Lessons from a minibinder for a Kushneria histidine phosphatase family protein

A pocket lined with histidines, arginines and glutamates poses a chemical problem: a binder that covers these groups strips away their water and has to supply polar partners in return. When aromatic and aliphatic side chains lie nearby, the same binder must also fit a greasy surface. The site considered here, on a histidine phosphatase family protein from Kushneria, combined both kinds of chemistry.

Target sequence: MTAHGSETSDEYRSLIIDCMRHGECEGPQGLRGQMDVELTCAGRSAMRASAVHLPRPERLVCSPLKRCHTVATELAEQWAIECCIDSDLMEIHFGDWEGRALGELARMEPEALTAFWQDPARATPPGGEPLATFNSRVERAWQRCLTAPESYQLIITHGGVIKTWLAQALKMDMQHAMYLHRLEIAHASVVRLRVDLVPDEAPLVQLLFLGVPQAPMKLPDIV

Starting minibinder, 63 residues: MTEADRADRAYLRRFRRTLRNFAELLRKFDVDPEKLRRAVARDIREEEAEVARQQARRRRGGG

Folding the sequences together gives this model.
């Protein structure tokens, strides 16, 4: 039996990828980036509440940061599945700005903050991660999801990562990074993507849901 | 109004604008919106109060 017969040509692959943003975090308001802050009790509860509506995933992947990993590990135990850690799912590194008070930054570095606000694709916080570098590693994490054999995967990660995947899926302008300003991904919300993998073609991606789940999110029929 | 008072007003306009723009960017990455709104309001009030104290010292002392 040859690989090009009806057995292989009758099948392309479809998968559902649910992306959950972590919940509310402890500590003063500011850029956290890769600072390893804890979830609040309300943040943990909100993530659990969203997860109640999700089917059991065949694969669970999370950022190594505590605000993702803590609940991901708990859910993995409840579902009796492995929790895979992928460091490419970490939030963008804000460098020297992490943990600094907003007023302090506005007084001491007003020009740098303004440049970053106007053009995050071309302005990088001192000691931080350029947006292009962030986008490259987040793309690698995306490709790992697509090559994994599981048809339903749950990814627990950060707002920046989810926005980047969504912007790529929706073909938004990545050069000026306006998707960072135009997309709103709430704490503990879920973005559901359907991906159809067709041999020798770019993946076909559809956004099926964006929001905080209010009802069971049954899986659609996929091949 | 003195030249120093005009400079203070210009400084506060720039400070508020910078802080609000930065807070809006934070809202997109990693923020509790209500806590962020309160923090922004507090930081603006504190900066306004510091400028007012400097103005009052100038008027009382003549320097």
């Amino acid at each position: 039996m040859t690989a090009h017969g009806s057995e292989t040509s009758d099948e392309y692959r479809s998968l559902i990828i649910d992306c959950m943003r972590h919940g509310e975090c402890e500590g003063p308001q500011g850029l956290r980036g890769q600072m390893d802050v804890e979830l609040t009790c309300a943040g943990r509860s909100a993530m659990r509440a969203s997860a109640v509506h999700l089917p059991r995933p065949e694969r669970l992947v999370c950022s190594p940061l505590k605000r993702c990993h803590t609940v991901a590990t708990e859910l993995a135990e409840q579902w009796a599945i492995e929790c895979c850690i992928d460091s490419d799912l970490m939030e963008i590194h804000f460098g020297d700005w992490e943990g600094r008070a907003l007023g302090e930054l506005a007084r001491m570095e007003p020009e740098a903050l303004t440049a970053f606000w106007q053009d995050p694709a071309r302005a990088t916080p001192p000691g931080g991660e350029p947006l292009a570098t962030f986008n490259s590693r987040v793309e690698r994490a995306w490709q790992r999801c697509l090559t994994a054999p599981e048809s339903y995967q749950l990814i627990i990660t950060h707002g920046g990562v989810i926005k980047t995947w969504l912007a790529q899926a929706l073909k938004m302008d990545m050069q000026h990074a306006m998707y960072l300003h135009r997309l709103e991904i709430a704490h503990a919300s879920v973005v559901r993507l359907r991906v159809d993998l067709v041999p020798d073609e770019a993946p076909l991606v559809q956004l099926l849901f964006l929001g905080v789940p209010q009802a069971p999110m049954k899986l659609p029929d996929i091949v | 109004m003195t030249e120093a008072d005009r400079a203070d007003r210009a400084y506060l306009r720039r400070f508020r604008r910078t802080l609000r723009n930065f807070a809006e960017l934070l809202r997109k990455f990693d923020v509790d919106p209500e806590k962020l709104r309160r923090a922004v309001a507090r930081d603006i009030r504190e900066e306004e109060a510091e400028v007012a104290r400097q103005q009052a010292r100038r008027r009382r002392g003549g320097g």

Nothing here was measured: the structures were computed, and every effect on binding was judged from a structure prediction model's assessment of the interface. Each mutant was built on the baseline, meaning the best design up to that point, and compared with it. Mutations always refer to the binder. The model could not place the starting design on the target with confidence, so its residues had no dependable contacts.

1. R27E reversed a charge in the binder's first helix, where the arginine had no established partner. Predicted binding was essentially unchanged, and the baseline stayed. The binder's placement remained uncertain, so this said little about which charge the position preferred.

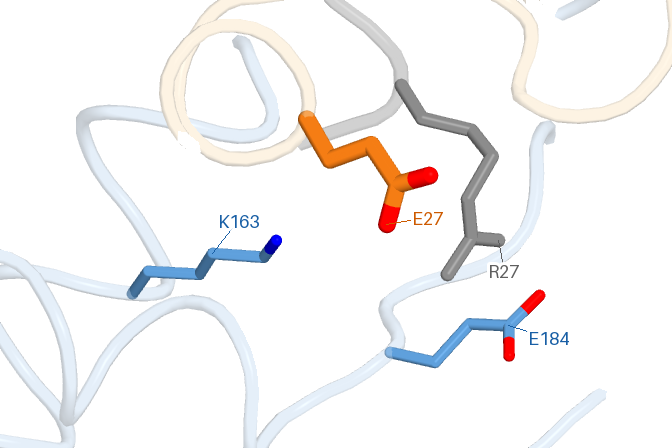
R27E near target K163 and E184, with the old side chain in gray, the new one in orange and target residues in blue. Throughout, dashed lines are the polar contacts of just the one model drawn; the text counts only contacts that most of the models share.

2. F22A removed an aromatic ring from the first helix; what that ring touched was unknown. The mutant scored about level with the baseline and was not kept. The alanine did rest against target L113 in the model, but this small nonpolar contact brought no overall gain.

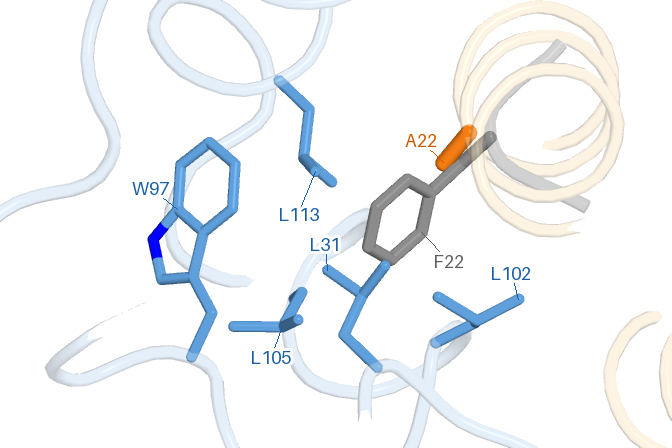
F22A with target L31, W97, L102, L105 and L113.

3. F15T/F29L replaced two phenylalanines of undetermined contacts, one in the first helix and one in the loop that follows it. The modelled interaction got weaker. Neither new residue could be located reliably. Loss of aromatic surface was a possible cause, but the two mutations could not be separated.

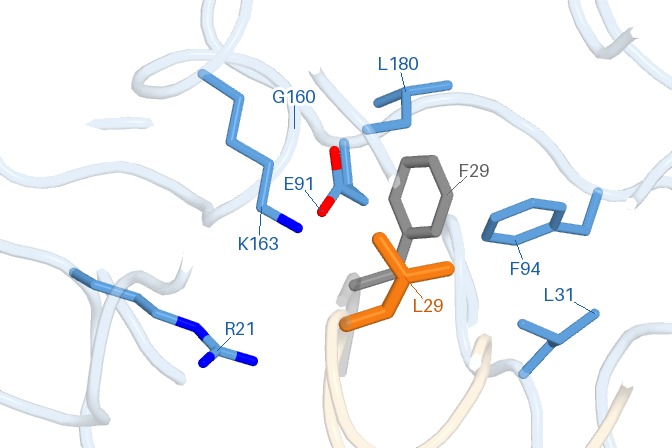
F29L with target R21, L31, E91, F94, G160, K163 and L180.

4. T18I/F29K made a first-helix position greasier and put a positive charge in the loop. Neither original residue had a known partner. This mutant was predicted to bind more weakly, and its position on the target stayed unresolved, leaving no contacts to explain the result.

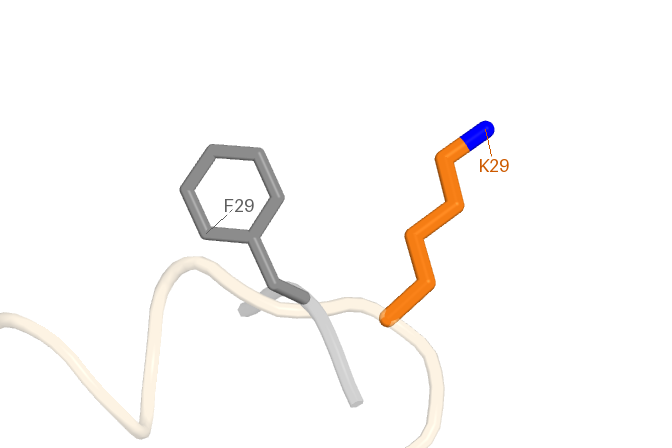
F29K, with the old binder laid onto the new pose and no target residue close enough to be drawn.

5. L19S exchanged a first-helix leucine, also without assigned contacts, for a small polar residue. Predicted binding was reduced. No trustworthy complex emerged, though serine offers less nonpolar surface than leucine and favors helices less, and either property might have mattered.

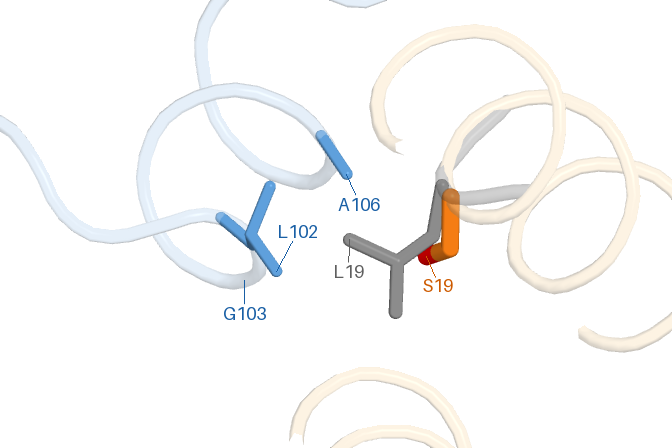
L19S with target L102, G103 and A106.

6. F22I/K35R put a branched aliphatic residue in place of the ring at 22 and swapped one cation for another in the second helix. The partners of both old residues were uncertain. By the model, the mutant was less likely to bind. It too lacked a dependable placement, and this pair alone could not show which mutation was responsible.

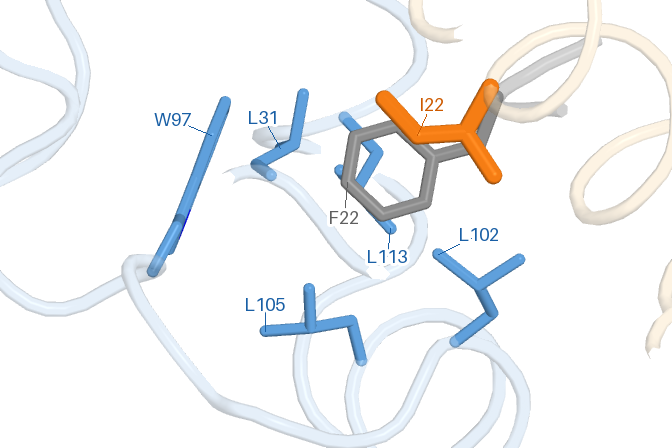
F22I with target L31, W97, L102, L105 and L113.

7. F22I was then made by itself, on the same unplaced phenylalanine. It scored below the baseline, again without a reliable complex, so K35R was not needed to produce a loss. Since alanine had been tolerated here, the missing ring was an unlikely explanation. Isoleucine branches at its beta carbon, which may have suited the helix or its packing poorly.

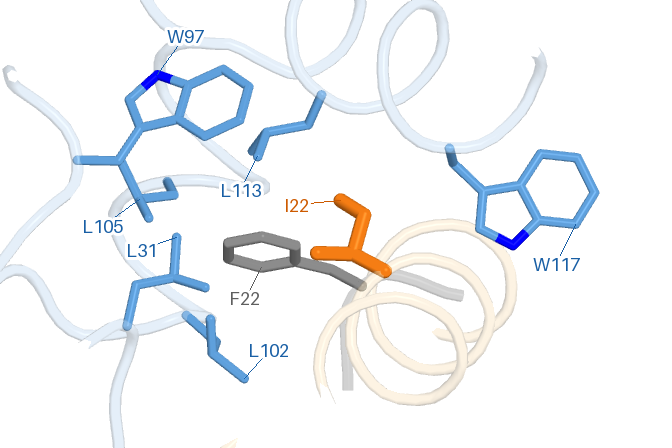
F22I with target L31, W97, L102, L105, L113 and W117.

8. F29Y/E47K added a hydroxyl to the loop's aromatic ring and reversed a charge in the second helix, at two positions with no defined contacts. Predicted binding fell. The model offered no firm structure to interpret. Keeping a ring at 29 did not protect this mutant, although the charge reversal could equally have caused the drop.

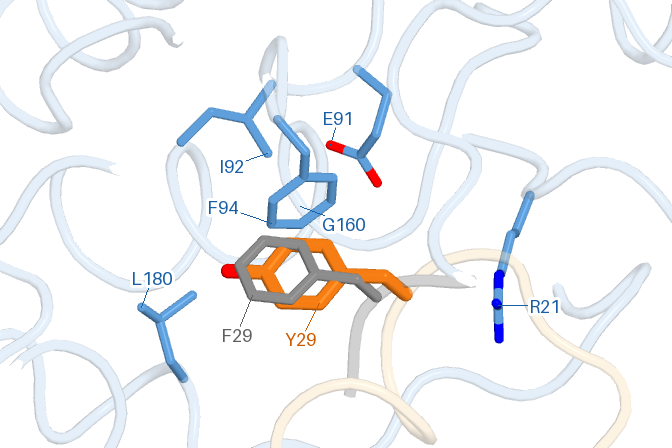
F29Y with target R21, E91, I92, F94, G160 and L180.

9. L26I/D43N reshaped a first-helix leucine and neutralized a second-helix aspartate, neither with an identified partner. The score hardly moved, and the starting design remained the baseline. With the binder still not docked convincingly, this was weak evidence that either position was tolerant.

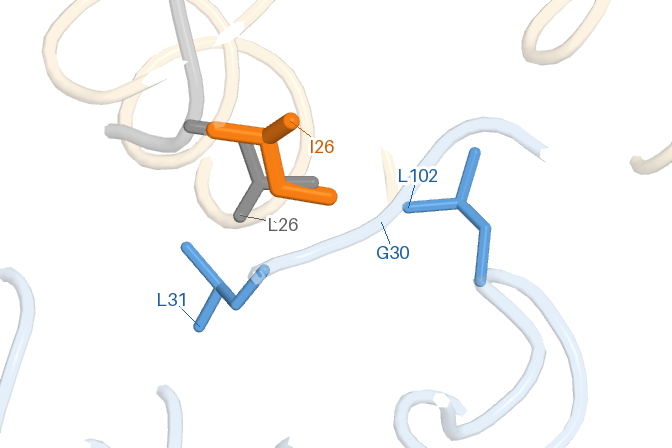
L26I with target G30, L31 and L102.

10. L25A trimmed a leucine late in the first helix, whose contacts were likewise unknown, to a methyl group. The modelled interaction got much stronger, and this mutant became the baseline. The binder now had a credible position, with A25 against target F116 and W117. The likely reason was steric: leucine may have held the helix away from these bulky rings, while alanine let it settle and bring its other side chains into contact.

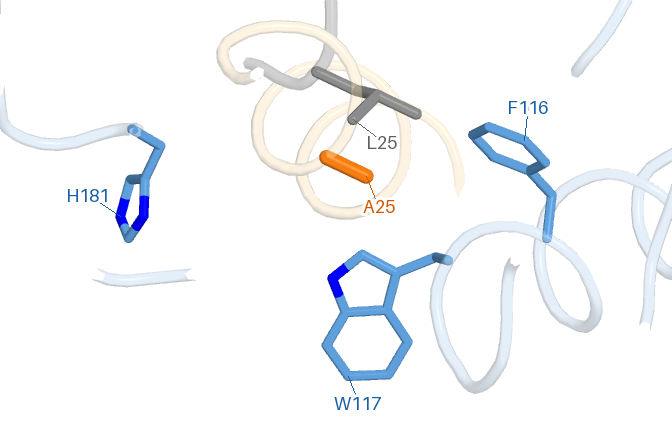
L25A with target F116, W117 and H181.

11. A25V/R27K enlarged the alanine lying on target F116 and W117 and replaced R27, whose backbone hydrogen-bonded to target K163. The mutant scored below the new baseline. Valine touched the same rings and lysine kept the backbone bond, so no lost contact explained the decline. Crowding by valine would agree with the poorer showing of leucine at 25, but R27K might also have contributed.

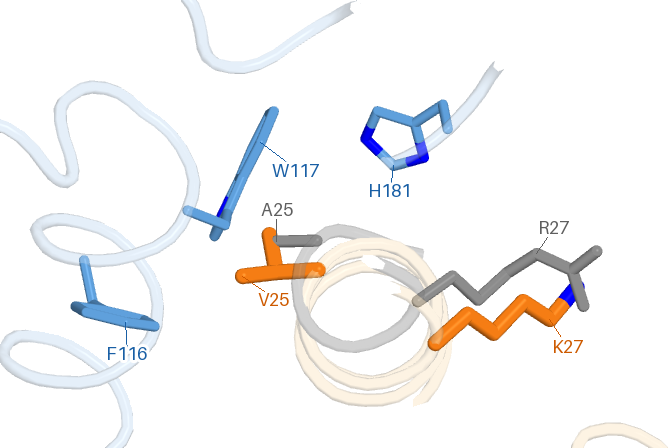
A25V and R27K with target F116, W117 and H181.

12. D43R/E47F replaced two acidic residues of the second helix. D43 had packed on target G103 and hydrogen-bonded to its backbone, while E47 had lain against target R107 in a salt bridge. Predicted binding was sharply reduced, and the model could no longer place the binder reliably. Arginine cannot accept a hydrogen bond as aspartate does and may have been repelled by target R107, while phenylalanine cannot form a salt bridge. The share of each mutation was unknown.

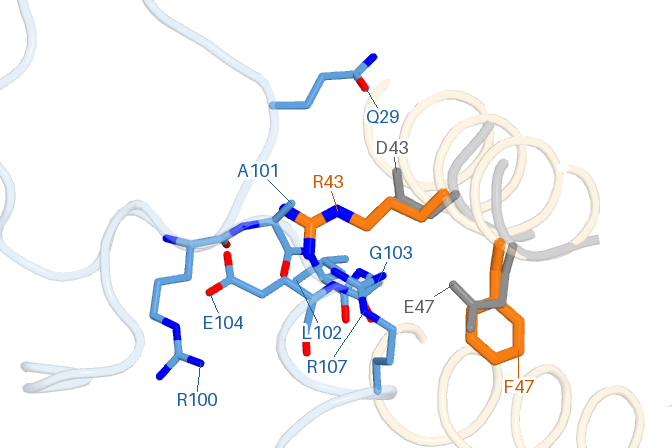
D43R and E47F, with the mutant laid onto the earlier design's pose, near target Q29, L102, G103, E104 and R107.

13. F29L/V31L changed two loop residues. F29 had sat against target E91, I92, F94 and L131, and the backbone of V31 had hydrogen-bonded to target R21. This mutant was far less likely to bind, by the model, and the well-defined complex was lost. Leucine may have filled the ring's space poorly, or the larger residue at 31 may have shifted the loop.

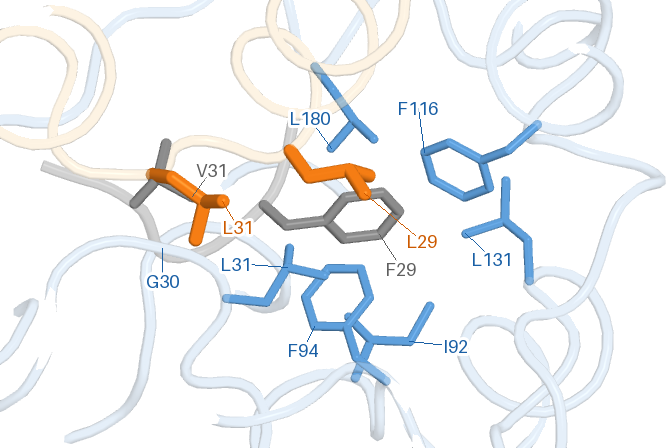
F29L and V31L with target G30, L31, I92, F94, F116, L131 and L180.

14. T18A shortened a first-helix threonine that had nestled among target A106, P110 and L113. The modelled interaction got much weaker, with no dependable placement left. This single mutation suggested that threonine filled a small hollow that alanine could not. The earlier T18I mutant had also declined, though alongside F29K, so there was no evidence that a larger residue would help.

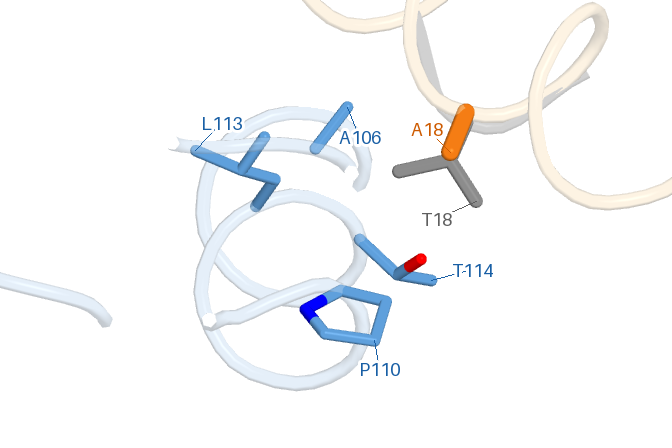
T18A with target A106, P110, L113 and T114.

15. F29S, on its own, took away the loop ring that contacted target E91, I92, F94 and L131. The mutant was predicted to bind far more weakly, and its placement became uncertain. Serine presumably left a largely hydrophobic pocket empty. The mutants carrying leucine, lysine or tyrosine here had all declined too, which fitted a need for a large, wholly nonpolar ring, but only serine was tested alone.

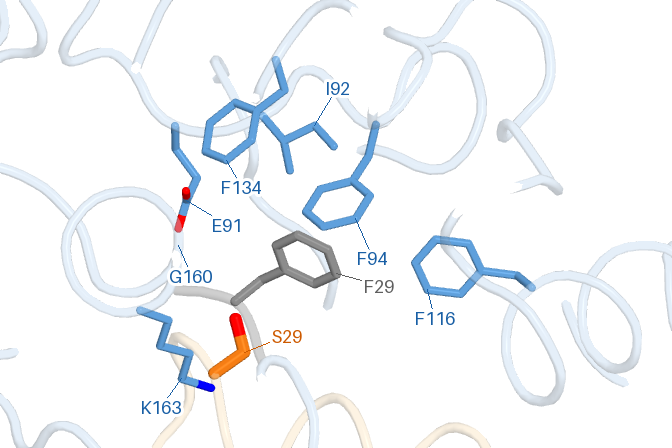
F29S with target E91, I92, F94, F116, F134, G160 and K163.

16. F15Y/A39E added a polar group to each helix. F15 had rested on target G103, A106 and R107, and A39 had only grazed target Q29. Predicted binding was improved, and the pair joined L25A in the baseline. Y15 kept the ring's contacts and gained a hydrogen bond to the backbone of target G103. E39 reached target P28 and Q29 and hydrogen-bonded to the backbone of target Q29 and G30. Both apparently found partners in the target's main chain, so neither could be given sole credit.

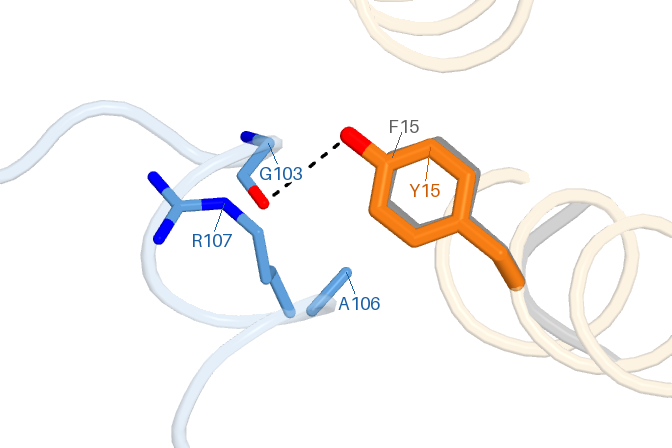
F15Y with target G103, A106 and R107.

17. L19E/K35L put a charge on a leucine position that had packed against target L102, G103 and A106, and removed the charge from a lysine that had hydrogen-bonded to the backbone of target C25 and G27. The mutant scored far below the baseline and could not be positioned with confidence. Both changes looked chemically costly: glutamate would bring a carboxylate onto a nonpolar patch, in keeping with the earlier loss for L19S, and leucine has no side-chain donor for backbone carbonyls.

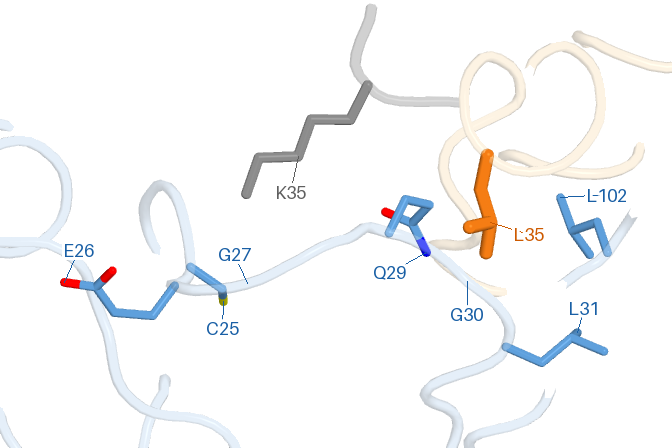
K35L, with the mutant laid onto the earlier design's pose, near target C25, E26, G27, Q29, G30, L31 and L102.

18. R27E/K28R altered the end of the first helix. Both old residues had touched target H181, and the backbone of R27 had hydrogen-bonded to target K163. The mutant was predicted to bind more tightly and became the baseline. E27 retained both interactions, while R28 lay against target L180 instead. Elsewhere, binder E24 gained a hydrogen bond to target W117, binder F29 reached target F116, and binder D30 lost a backbone hydrogen bond to target E91. A small reseating of the binder, perhaps helped by less positive charge near target K163, could have explained the gain. R27E alone had been neutral, but in the unplaced starting design, so that result could not assign the credit to K28R.

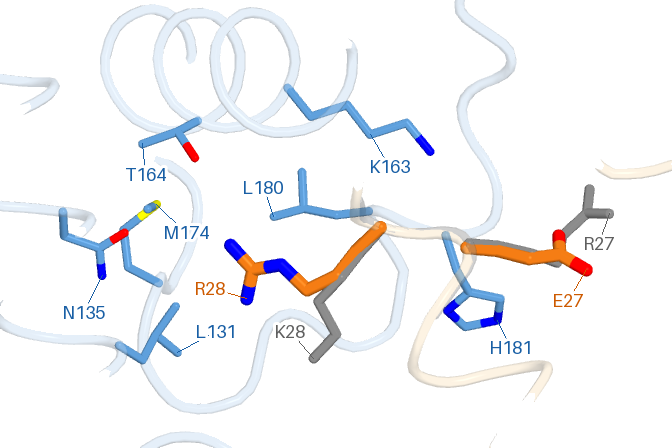
K28R and R27E with target L131, N135, K163, T164, M174, L180 and H181.

The best design overall was therefore F15Y/L25A/R27E/K28R/A39E. It scored far above the starting design, and its interface was predicted with confidence.

Final sequence: MTEADRADRAYLRRYRRTLRNFAEALERFDVDPEKLRREVARDIREEEAEVARQQARRRRGGG

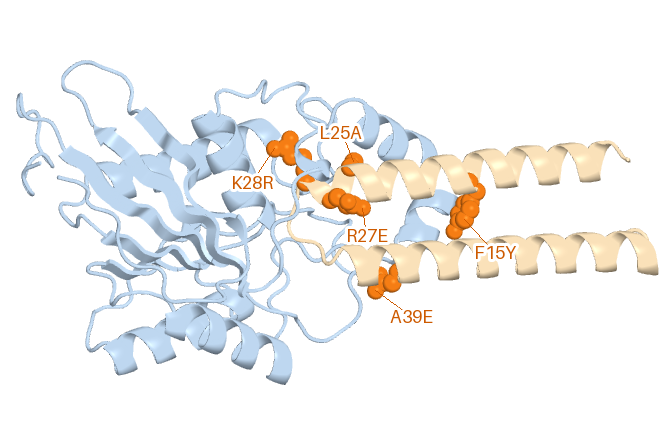
The whole final complex, with the target in pale blue, the binder in pale orange and the side chains that differ from the start as orange spheres.

What the predictions favored against this target was, first, a close fit of nonpolar side chains. Single mutations supported a very small residue at binder position 25, against target F116 and W117; threonine rather than alanine at 18, among target A106, P110 and L113; and phenylalanine at 29, against target I92, F94, F116 and L131. Binder L19, F22 and L26 extended this face around target L102. Position 19 appeared to need a nonpolar residue, while 22 and 26 were varied only before the binder had a reliable placement.

In the polar pocket, the modelled anchor was binder D30, which formed salt bridges with target R21 and R67 and hydrogen bonds with target H22, H158 and the backbone of G159. It was never mutated, so the case for an acid there rested on contacts alone. Around the rim, the predictions favored side chains that could pair with the target's backbone, namely binder Y15, K35, E39 and D43, along with binder E47 facing target R107 and the combination of binder E27 and R28 near target L180 and H181. The support for these came from paired mutations.

The predictions argued against bulk at binder position 25, shrinking 18 or 29, polar residues at 19 and isoleucine at 22. They also discouraged replacing the two acids at 43 and 47 with a cation and an aromatic ring, or, less separably, putting a greasy residue at 35 where the target's backbone offered hydrogen bonds.